The target is a DUF7344 domain-containing protein. Its binding site combines a helical surface rich in lysine, arginine and histidine with a neighbouring strand and loop.

Target sequence: MGKTSSTFDSILDLCRDQHRRIVLATLAAEQRSVTLHDLTQSVLKYNHQTAPAKASEDVLTEIRRSLHHKHLPKLASAGLVTYDPDRRVVEPTEQFEQAQPTVSTILDADPTLETPVEL

The starting design is an 89-residue minibinder: LRLNPVKEIINGHIYYYLYYSLETGEVILDEGFPDPLPGELEVFIRVNRQKGDLHEAFIFDDYGNLLFETSSFSLEEVLEDVAEFLEAQ

The predicted pose of the binder on its target:
């Protein structure tokens, strides 16, 4: 039993990663299911130091793999989303809705989500 | 190098993962799917149970950069490739 963890601590741990914060912000704004493709675009938007088109495709691939293989499964493991890796569809859960006061407070404090342009 | 990844079922889907310490050379098995600590590699293994499908593995550093990927119709070959990569670190 590594450590005692509260719901609040679990949300803080999930929110340490900027990509996961962008996913949570996107779900909060859309209020419905989103696709892996949509989430990949959202992450790119907030990290828009996009090199030329070829480098942009490499960055998109790296973001997509990271979301698909680790971030979405970690959010799903914590119960905040459901992720269907075959359909590439992400949906918020009731636990996500219950966590919104905490999540939105963290997201409101995140300076990296205020600027869709560089840094 | 002996690999016994953690198996978790999340929303009806099976995930296999483990962590590897670059400092100690040890495999770390932490349940709950935590983020890697500084100096740890994060290893994901996708086991495809359908006949004719590839098994895959991906290794990320603690910054999320992809360092290695492999695939094979043999899970044993995937695990051996992962172990070989980790032992070379």

The site runs along the target's helical stretch from R65 to S77 and its strand and loop from V81 to D86, with D13 and R20 nearby. All structures and outcomes here are computed rather than measured. Each variant is built on the best design so far, the current lead, and compared with it. Substitutions are always in the binder, and target residues are identified as such.

Problem: Are N11M and P34E together tolerated without loss of predicted affinity?

Solution: No, predicted affinity falls sharply. Both sit in loops, where N11 rests against target T82 and hydrogen-bonds to the backbone of target Y83, while the backbone of P34 bonds to target K74. The variant has no reliable modelled placement. Losing asparagine's polar amide or proline's rigidity could be responsible, but the effects cannot be separated.

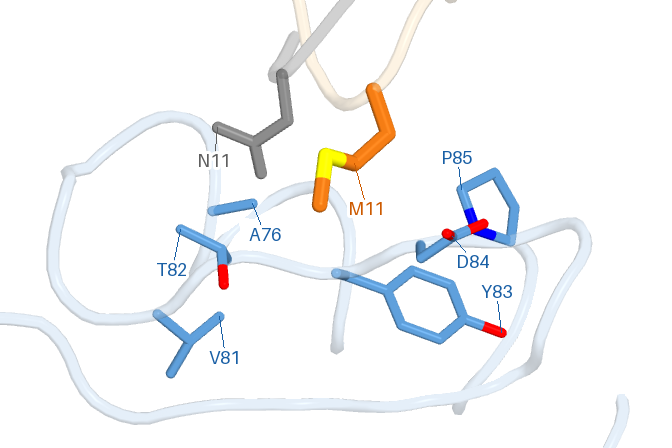
N11M near target T82 and Y83, with the old side chain in gray, the new one in orange and target residues in blue. In every panel, a dashed line is a polar contact in that particular model; a bond that most other predictions lack is treated as absent in the text.

Problem: Is the binder predicted to bind better with H13Y?

Solution: No, far worse. H13, on the second strand, lies against target P85, and with tyrosine there the binder finds no convincing position on the target. Since this is the only substitution, a reasonable inference is that the larger ring fits poorly beside the target's loop.

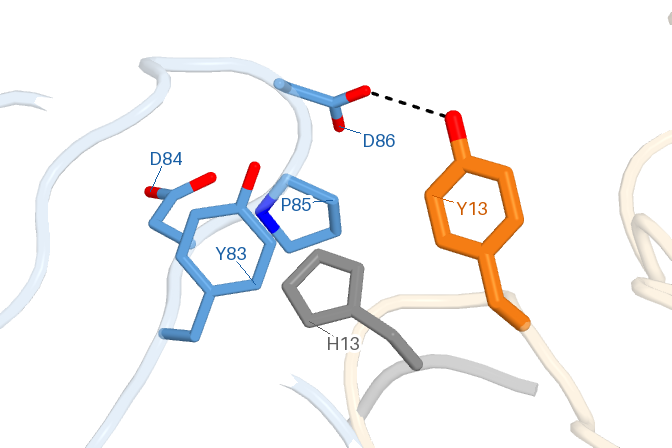
H13Y beside target Y83, D84, P85 and D86.

Problem: Say we engineer F58G into the binder. Gain, loss, or no real change in predicted binding?

Solution: A gain, and this variant becomes the current lead. F58, on the fifth strand, presses against target H69, which glycine hardly reaches. However, F44 now meets target K74, R46 meets target P85, and E56 hydrogen-bonds to target H68. Removing the bulky ring may let the surrounding sheet settle more comfortably against the target.

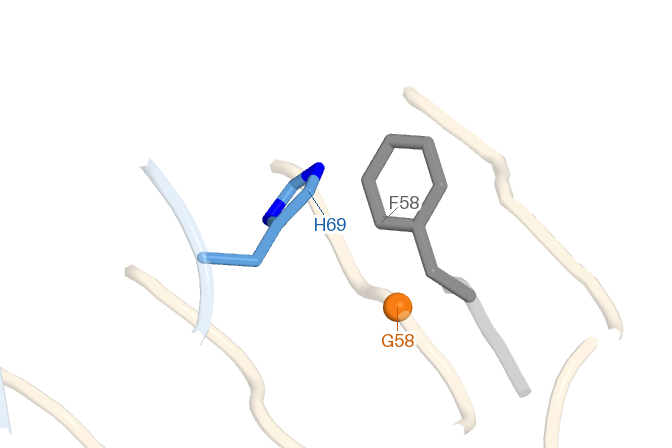
F58G next to target H69.

Problem: Is R46Y with L66F expected to be affinity-enhancing, affinity-reducing, or affinity-neutral?

Solution: Affinity-enhancing in the prediction, so both are carried forward. On the fourth strand, tyrosine keeps arginine's contact with target P85 but replaces its salt bridge to target D86 with a hydrogen bond. Loop residue 66 still lies against target R65, now joined by F60, while E56 loses its packing against target H68 and H69. Aromatic rings suit arginine's flat charged group, which may favor F66, though neither substitution is tested alone.

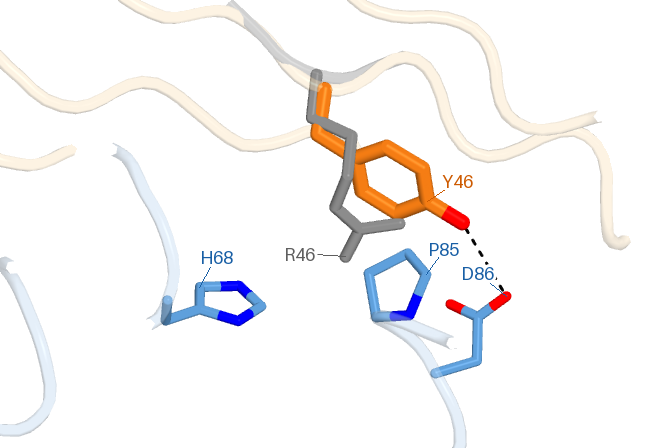
R46Y with target H68, P85 and D86.

Problem: Rate H13P for predicted binding: helps, hurts, or neutral?

Solution: It hurts badly. Proline only grazes target P85, and the whole binder shifts. I10 leaves target A76 and S77, E8 loses its hydrogen bond to target S77, and D53 ends up near the similarly charged target D86. Proline lacks a backbone amide hydrogen and probably distorts the second strand.

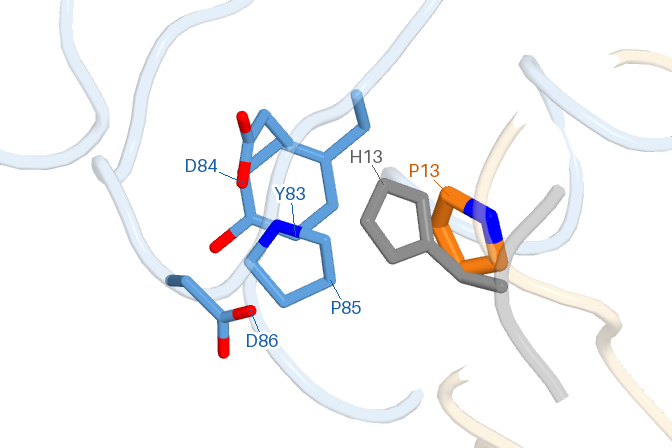
H13P alongside target residues Y83 to D86.

Problem: Is the variant with E8K and Y46R predicted to bind better than the current lead, worse, or the same?

Solution: Better, and it takes over as the current lead. On the first strand, K8 gives up glutamate's hydrogen bond to target S77. The restored R46 stays against target P85 and regains its salt bridge to target D86. E56 again packs against target H68 and H69, although F33 leaves target P73. The recovered charge pair is a plausible benefit, but its share cannot be separated from that of E8K.

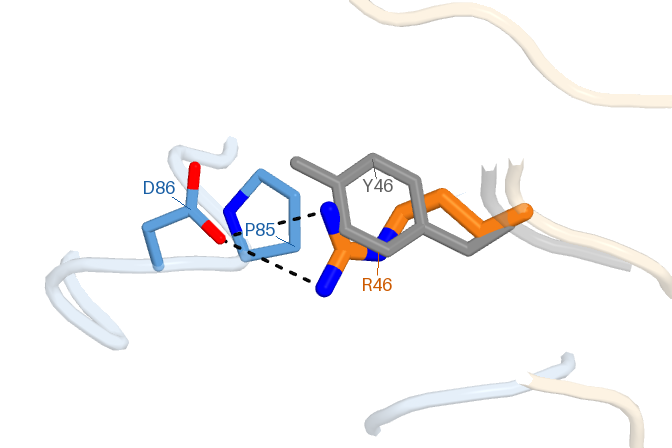
Y46R beside target P85 and D86.

Problem: Can the binder take E56D and A57L without losing predicted affinity?

Solution: No, predicted affinity drops. On the fifth strand, E56 hydrogen-bonds to target H68 and lies against both it and target H69, whereas the shorter aspartate only brushes the latter. E69 also loses its hydrogen bond to target H69. Position 57 makes little contact either way, so lost reach at 56 is a likely explanation, though leucine could act indirectly.

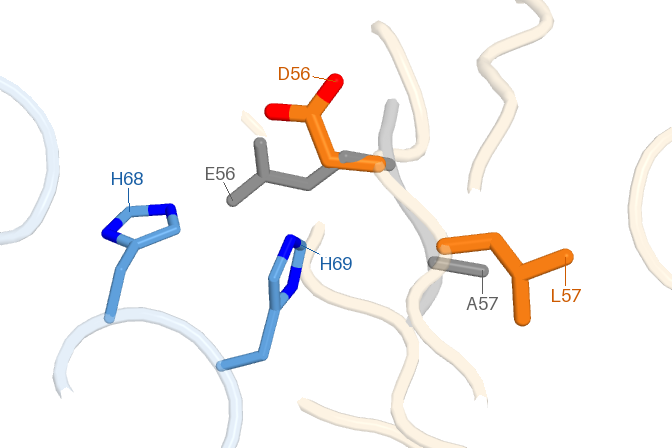
E56D and A57L near target H68 and H69.

Problem: Does F44Y improve modelled binding?

Solution: No, it makes it worse. Either ring on the fourth strand contacts target H69, K70 and K74, so the local contacts do not explain the result. Elsewhere, D35 loses its salt bridge to target K74 and E56 lets go of target H68. The added hydroxyl may nudge the interface out of alignment.

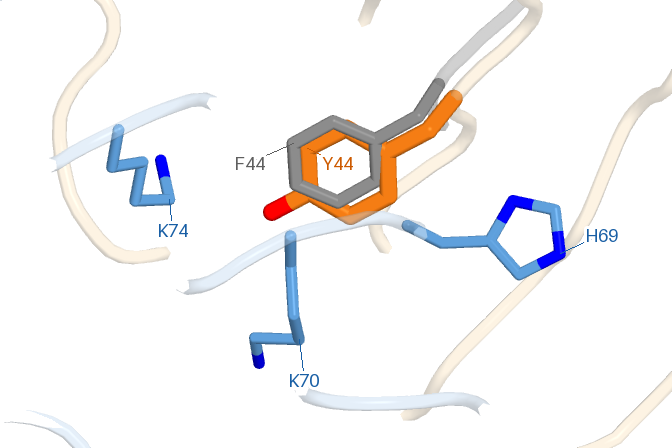
F44Y among target H69, K70 and K74.

Problem: Suppose we introduce K8M and F60P. Is the prediction a gain, a loss, or no real change?

Solution: A large loss. Position 8 remains at the fringe of target S77. F60, however, spans target R65, S66 and H69 from the fifth strand, and proline gives all of that up for a glancing contact with target K70. F33, E56 and E69 lose contacts too. The missing ring and a distorted strand are the likeliest causes.

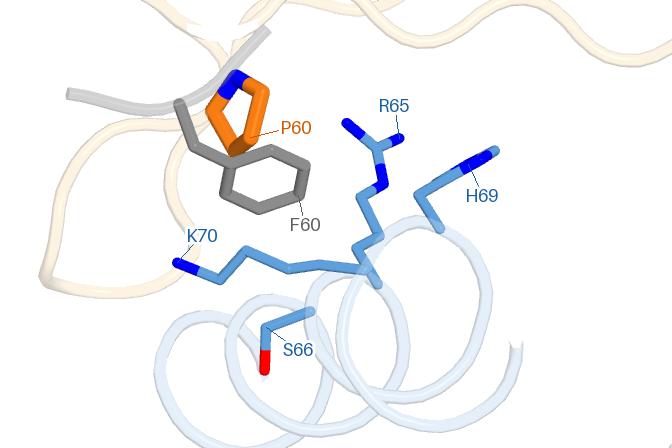
F60P with target R65, S66, H69 and K70.

Problem: How does the prediction categorise E56A with E69D: affinity-enhancing, affinity-reducing, or affinity-neutral?

Solution: Affinity-reducing, as modelled. Alanine at 56 abandons target H68 and H69. On the sixth strand, E69 forms a salt bridge with target R65 and a hydrogen bond with target H69, while aspartate scarcely reaches the arginine. Both substitutions shorten a glutamate, suggesting that length matters here as well as charge.

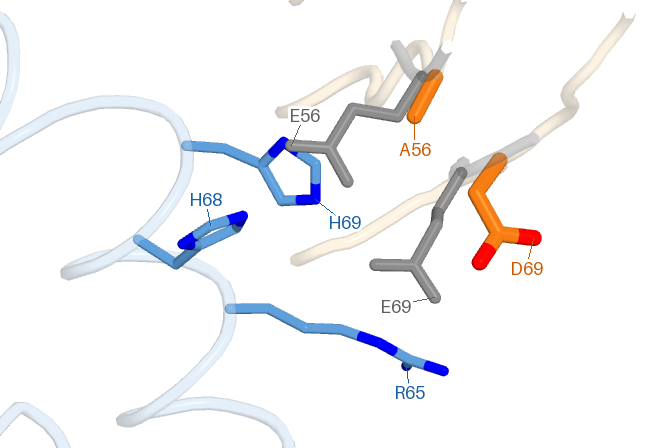
E69D and E56A near target R65, H68 and H69.

Problem: Do F33N and E42Y together help predicted binding, hurt it, or leave it unchanged?

Solution: They hurt it greatly. Loop residue 33 keeps its backbone hydrogen bond to target K74, but asparagine loses the ring's packing against target K74 and S77. On the fourth strand, E42 pairs with the positive charges of target K70 and K74, whereas tyrosine merely rests against the former. F44 also loses contact with these lysines. Poorer packing and lost charge pairing may both contribute.

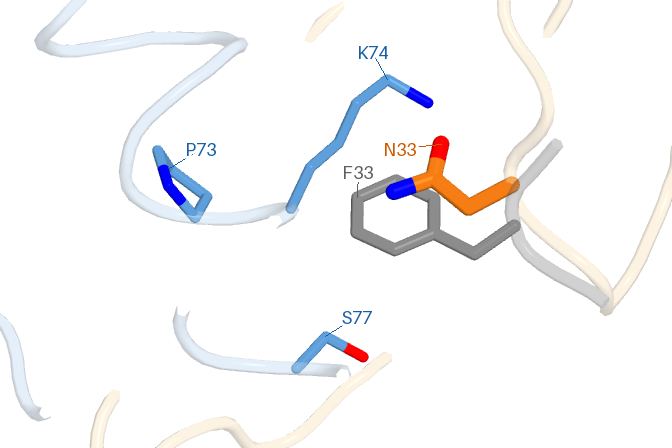
F33N beside target P73, K74 and S77.

Problem: With H13D and E42D, is computed binding better, worse, or the same as for the current lead?

Solution: Far worse. The new aspartate at 13 still touches target P85, and D42 keeps the salt bridge to target K70 but loses the one to target K74. That is a modest contact change for so large a fall. Placing a negative charge near target D84 and D86 may add a penalty.

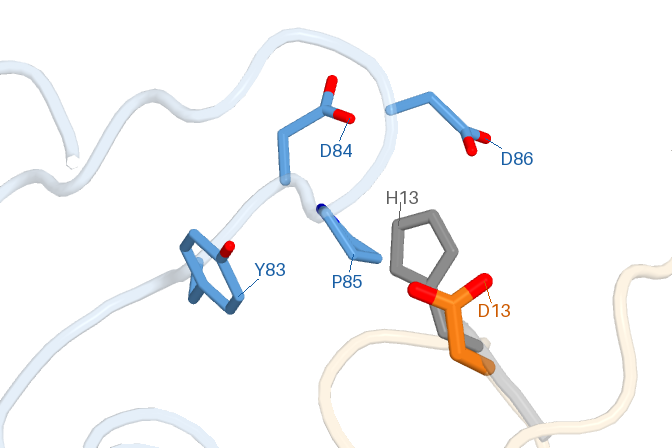
H13D near target D84, P85 and D86.

Problem: Are K8D and H13L tolerated with predicted affinity intact?

Solution: No, much of it is lost. D8 has no lasting contact with the target, where K8 has only a faint one. Leucine still meets target P85, but the binder shifts: I10 comes away from target P73, A76 and S77, and Y17 gains a hydrogen bond to the backbone of target H69. Branched, nonpolar leucine may seat the binder differently from flat histidine, although K8D could share the blame.

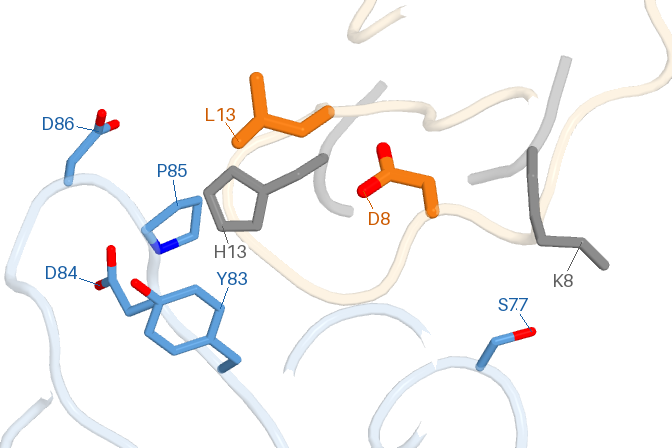
H13L and K8D with target S77 and Y83 to D86.

Problem: Is the binder expected to hold the target better with A57P and F60L?

Solution: No, much worse. Proline removes the marginal contact between position 57 and target H69. Leucine at 60 touches target K70 in place of target R65, S66 and H69. E56 also loses target H68, and D35 its salt bridge to target K74. Proline may disturb the fifth strand, while leucine seems unable to cover the same surface as phenylalanine.

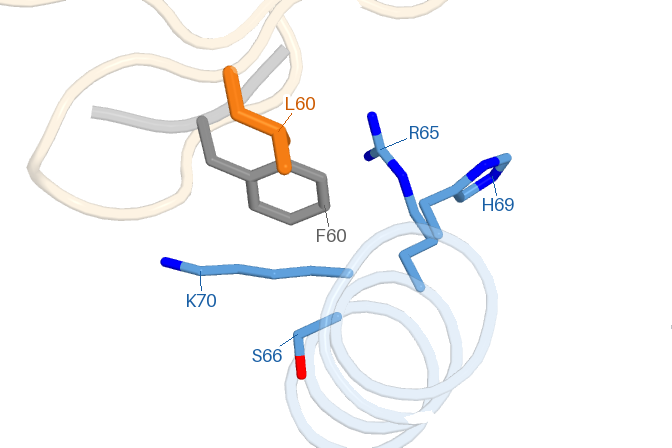
F60L among target R65, S66, H69 and K70.

Problem: Say we build in H13M and R46Y. Gain, loss, or no real change in modelled binding?

Solution: A large loss. Both new residues keep contact with target P85, but the salt bridge to target D86 becomes a hydrogen bond, and E56 and E69 lose packing contacts. R46Y also appears in an earlier improved variant, which casts suspicion on methionine at 13, though the surrounding sequence differs.

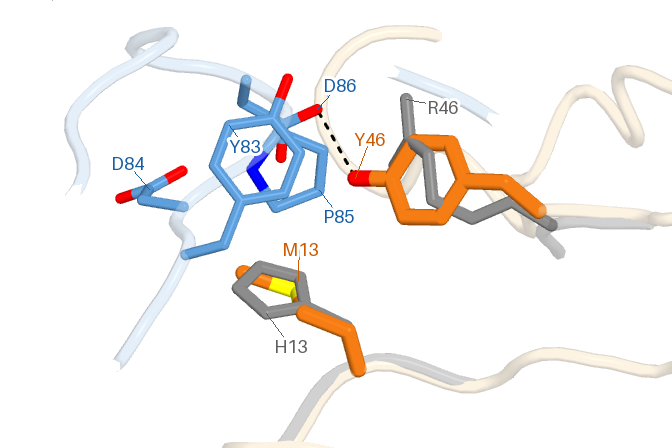
H13M and R46Y beside target P85 and D86.

Problem: Should D35R with R46V be classed as enhancing, reducing, or neutral for predicted affinity?

Solution: Strongly reducing. In the current lead, loop residue D35 forms salt bridges with target R20 and K74, while R46 lies against target P85 and pairs with target D86. The variant yields no dependable bound structure. Arginine at 35 would probably repel its positive neighbours, and valine cannot pair with aspartate, so either could be costly.

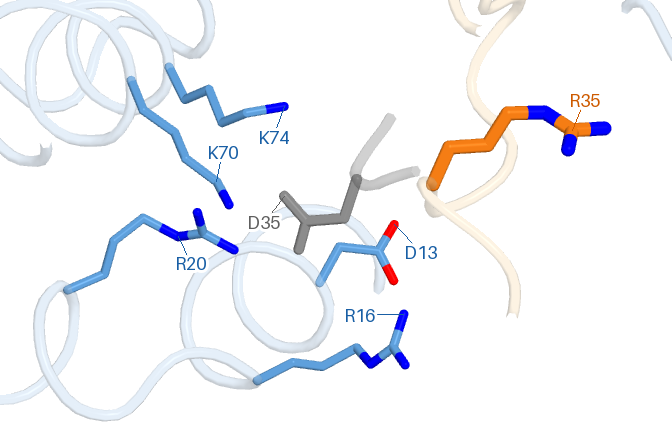
D35R near target R16, R20, K70 and K74.

Problem: Rate H13N with F60Y for computed binding: helps, hurts, or neutral?

Solution: It hurts. Asparagine keeps the contact with target P85. Tyrosine stays against target R65 and H69, trades target S66 for target K70, and adds a hydrogen bond to target H69. Meanwhile F44 loses that histidine and E56 loses target H68. The new bond may come at its neighbours' expense, or replacing H13 may outweigh it.

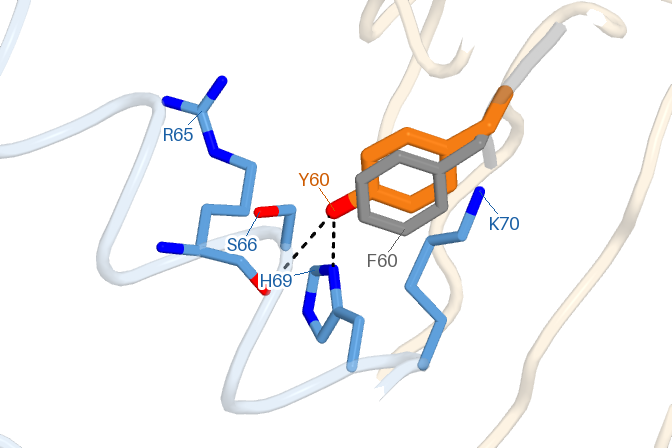
F60Y with target R65, S66, H69 and K70.

The best design overall carries E8K, F58G and L66F, with position 46 back at its original arginine. It is predicted to bind far better than the starting design, and its interface is modelled with confidence.

Final sequence: LRLNPVKKIINGHIYYYLYYSLETGEVILDEGFPDPLPGELEVFIRVNRQKGDLHEAGIFDDYGNFLFETSSFSLEEVLEDVAEFLEAQ

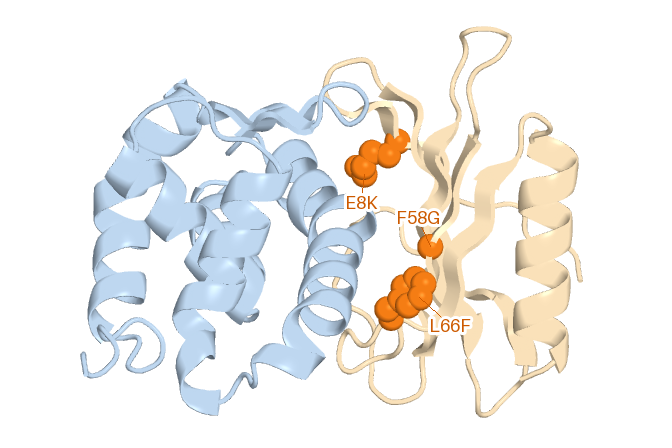
The whole final complex, with the target in pale blue, the binder in pale orange and side chains that differ from the start as orange spheres.

For this target, the predictions favor acidic side chains facing the basic helical surface: D35 for target R20 and K74, E42 for target K70 and K74, E56 for target H68, and E69 for target R65. Variants that shorten these glutamates fare worse, though each also carries another substitution. At the acidic loop the charges reverse, with R46 facing target D86.

They also favor nonpolar packing, with I10 and Y15 around target P73 and phenylalanines at 33, 44, 60 and 66 along the helical surface. Position 58 is the exception, where glycine outperforms phenylalanine. Beside the target's strand and loop, N11 and especially H13 look worth keeping, since every variant replacing that histidine is predicted to bind worse, even when contact with target P85 survives. The predictions argue against prolines in the contacting strands, a hydroxyl on the ring at 44, and charges that match those of the nearby target surface.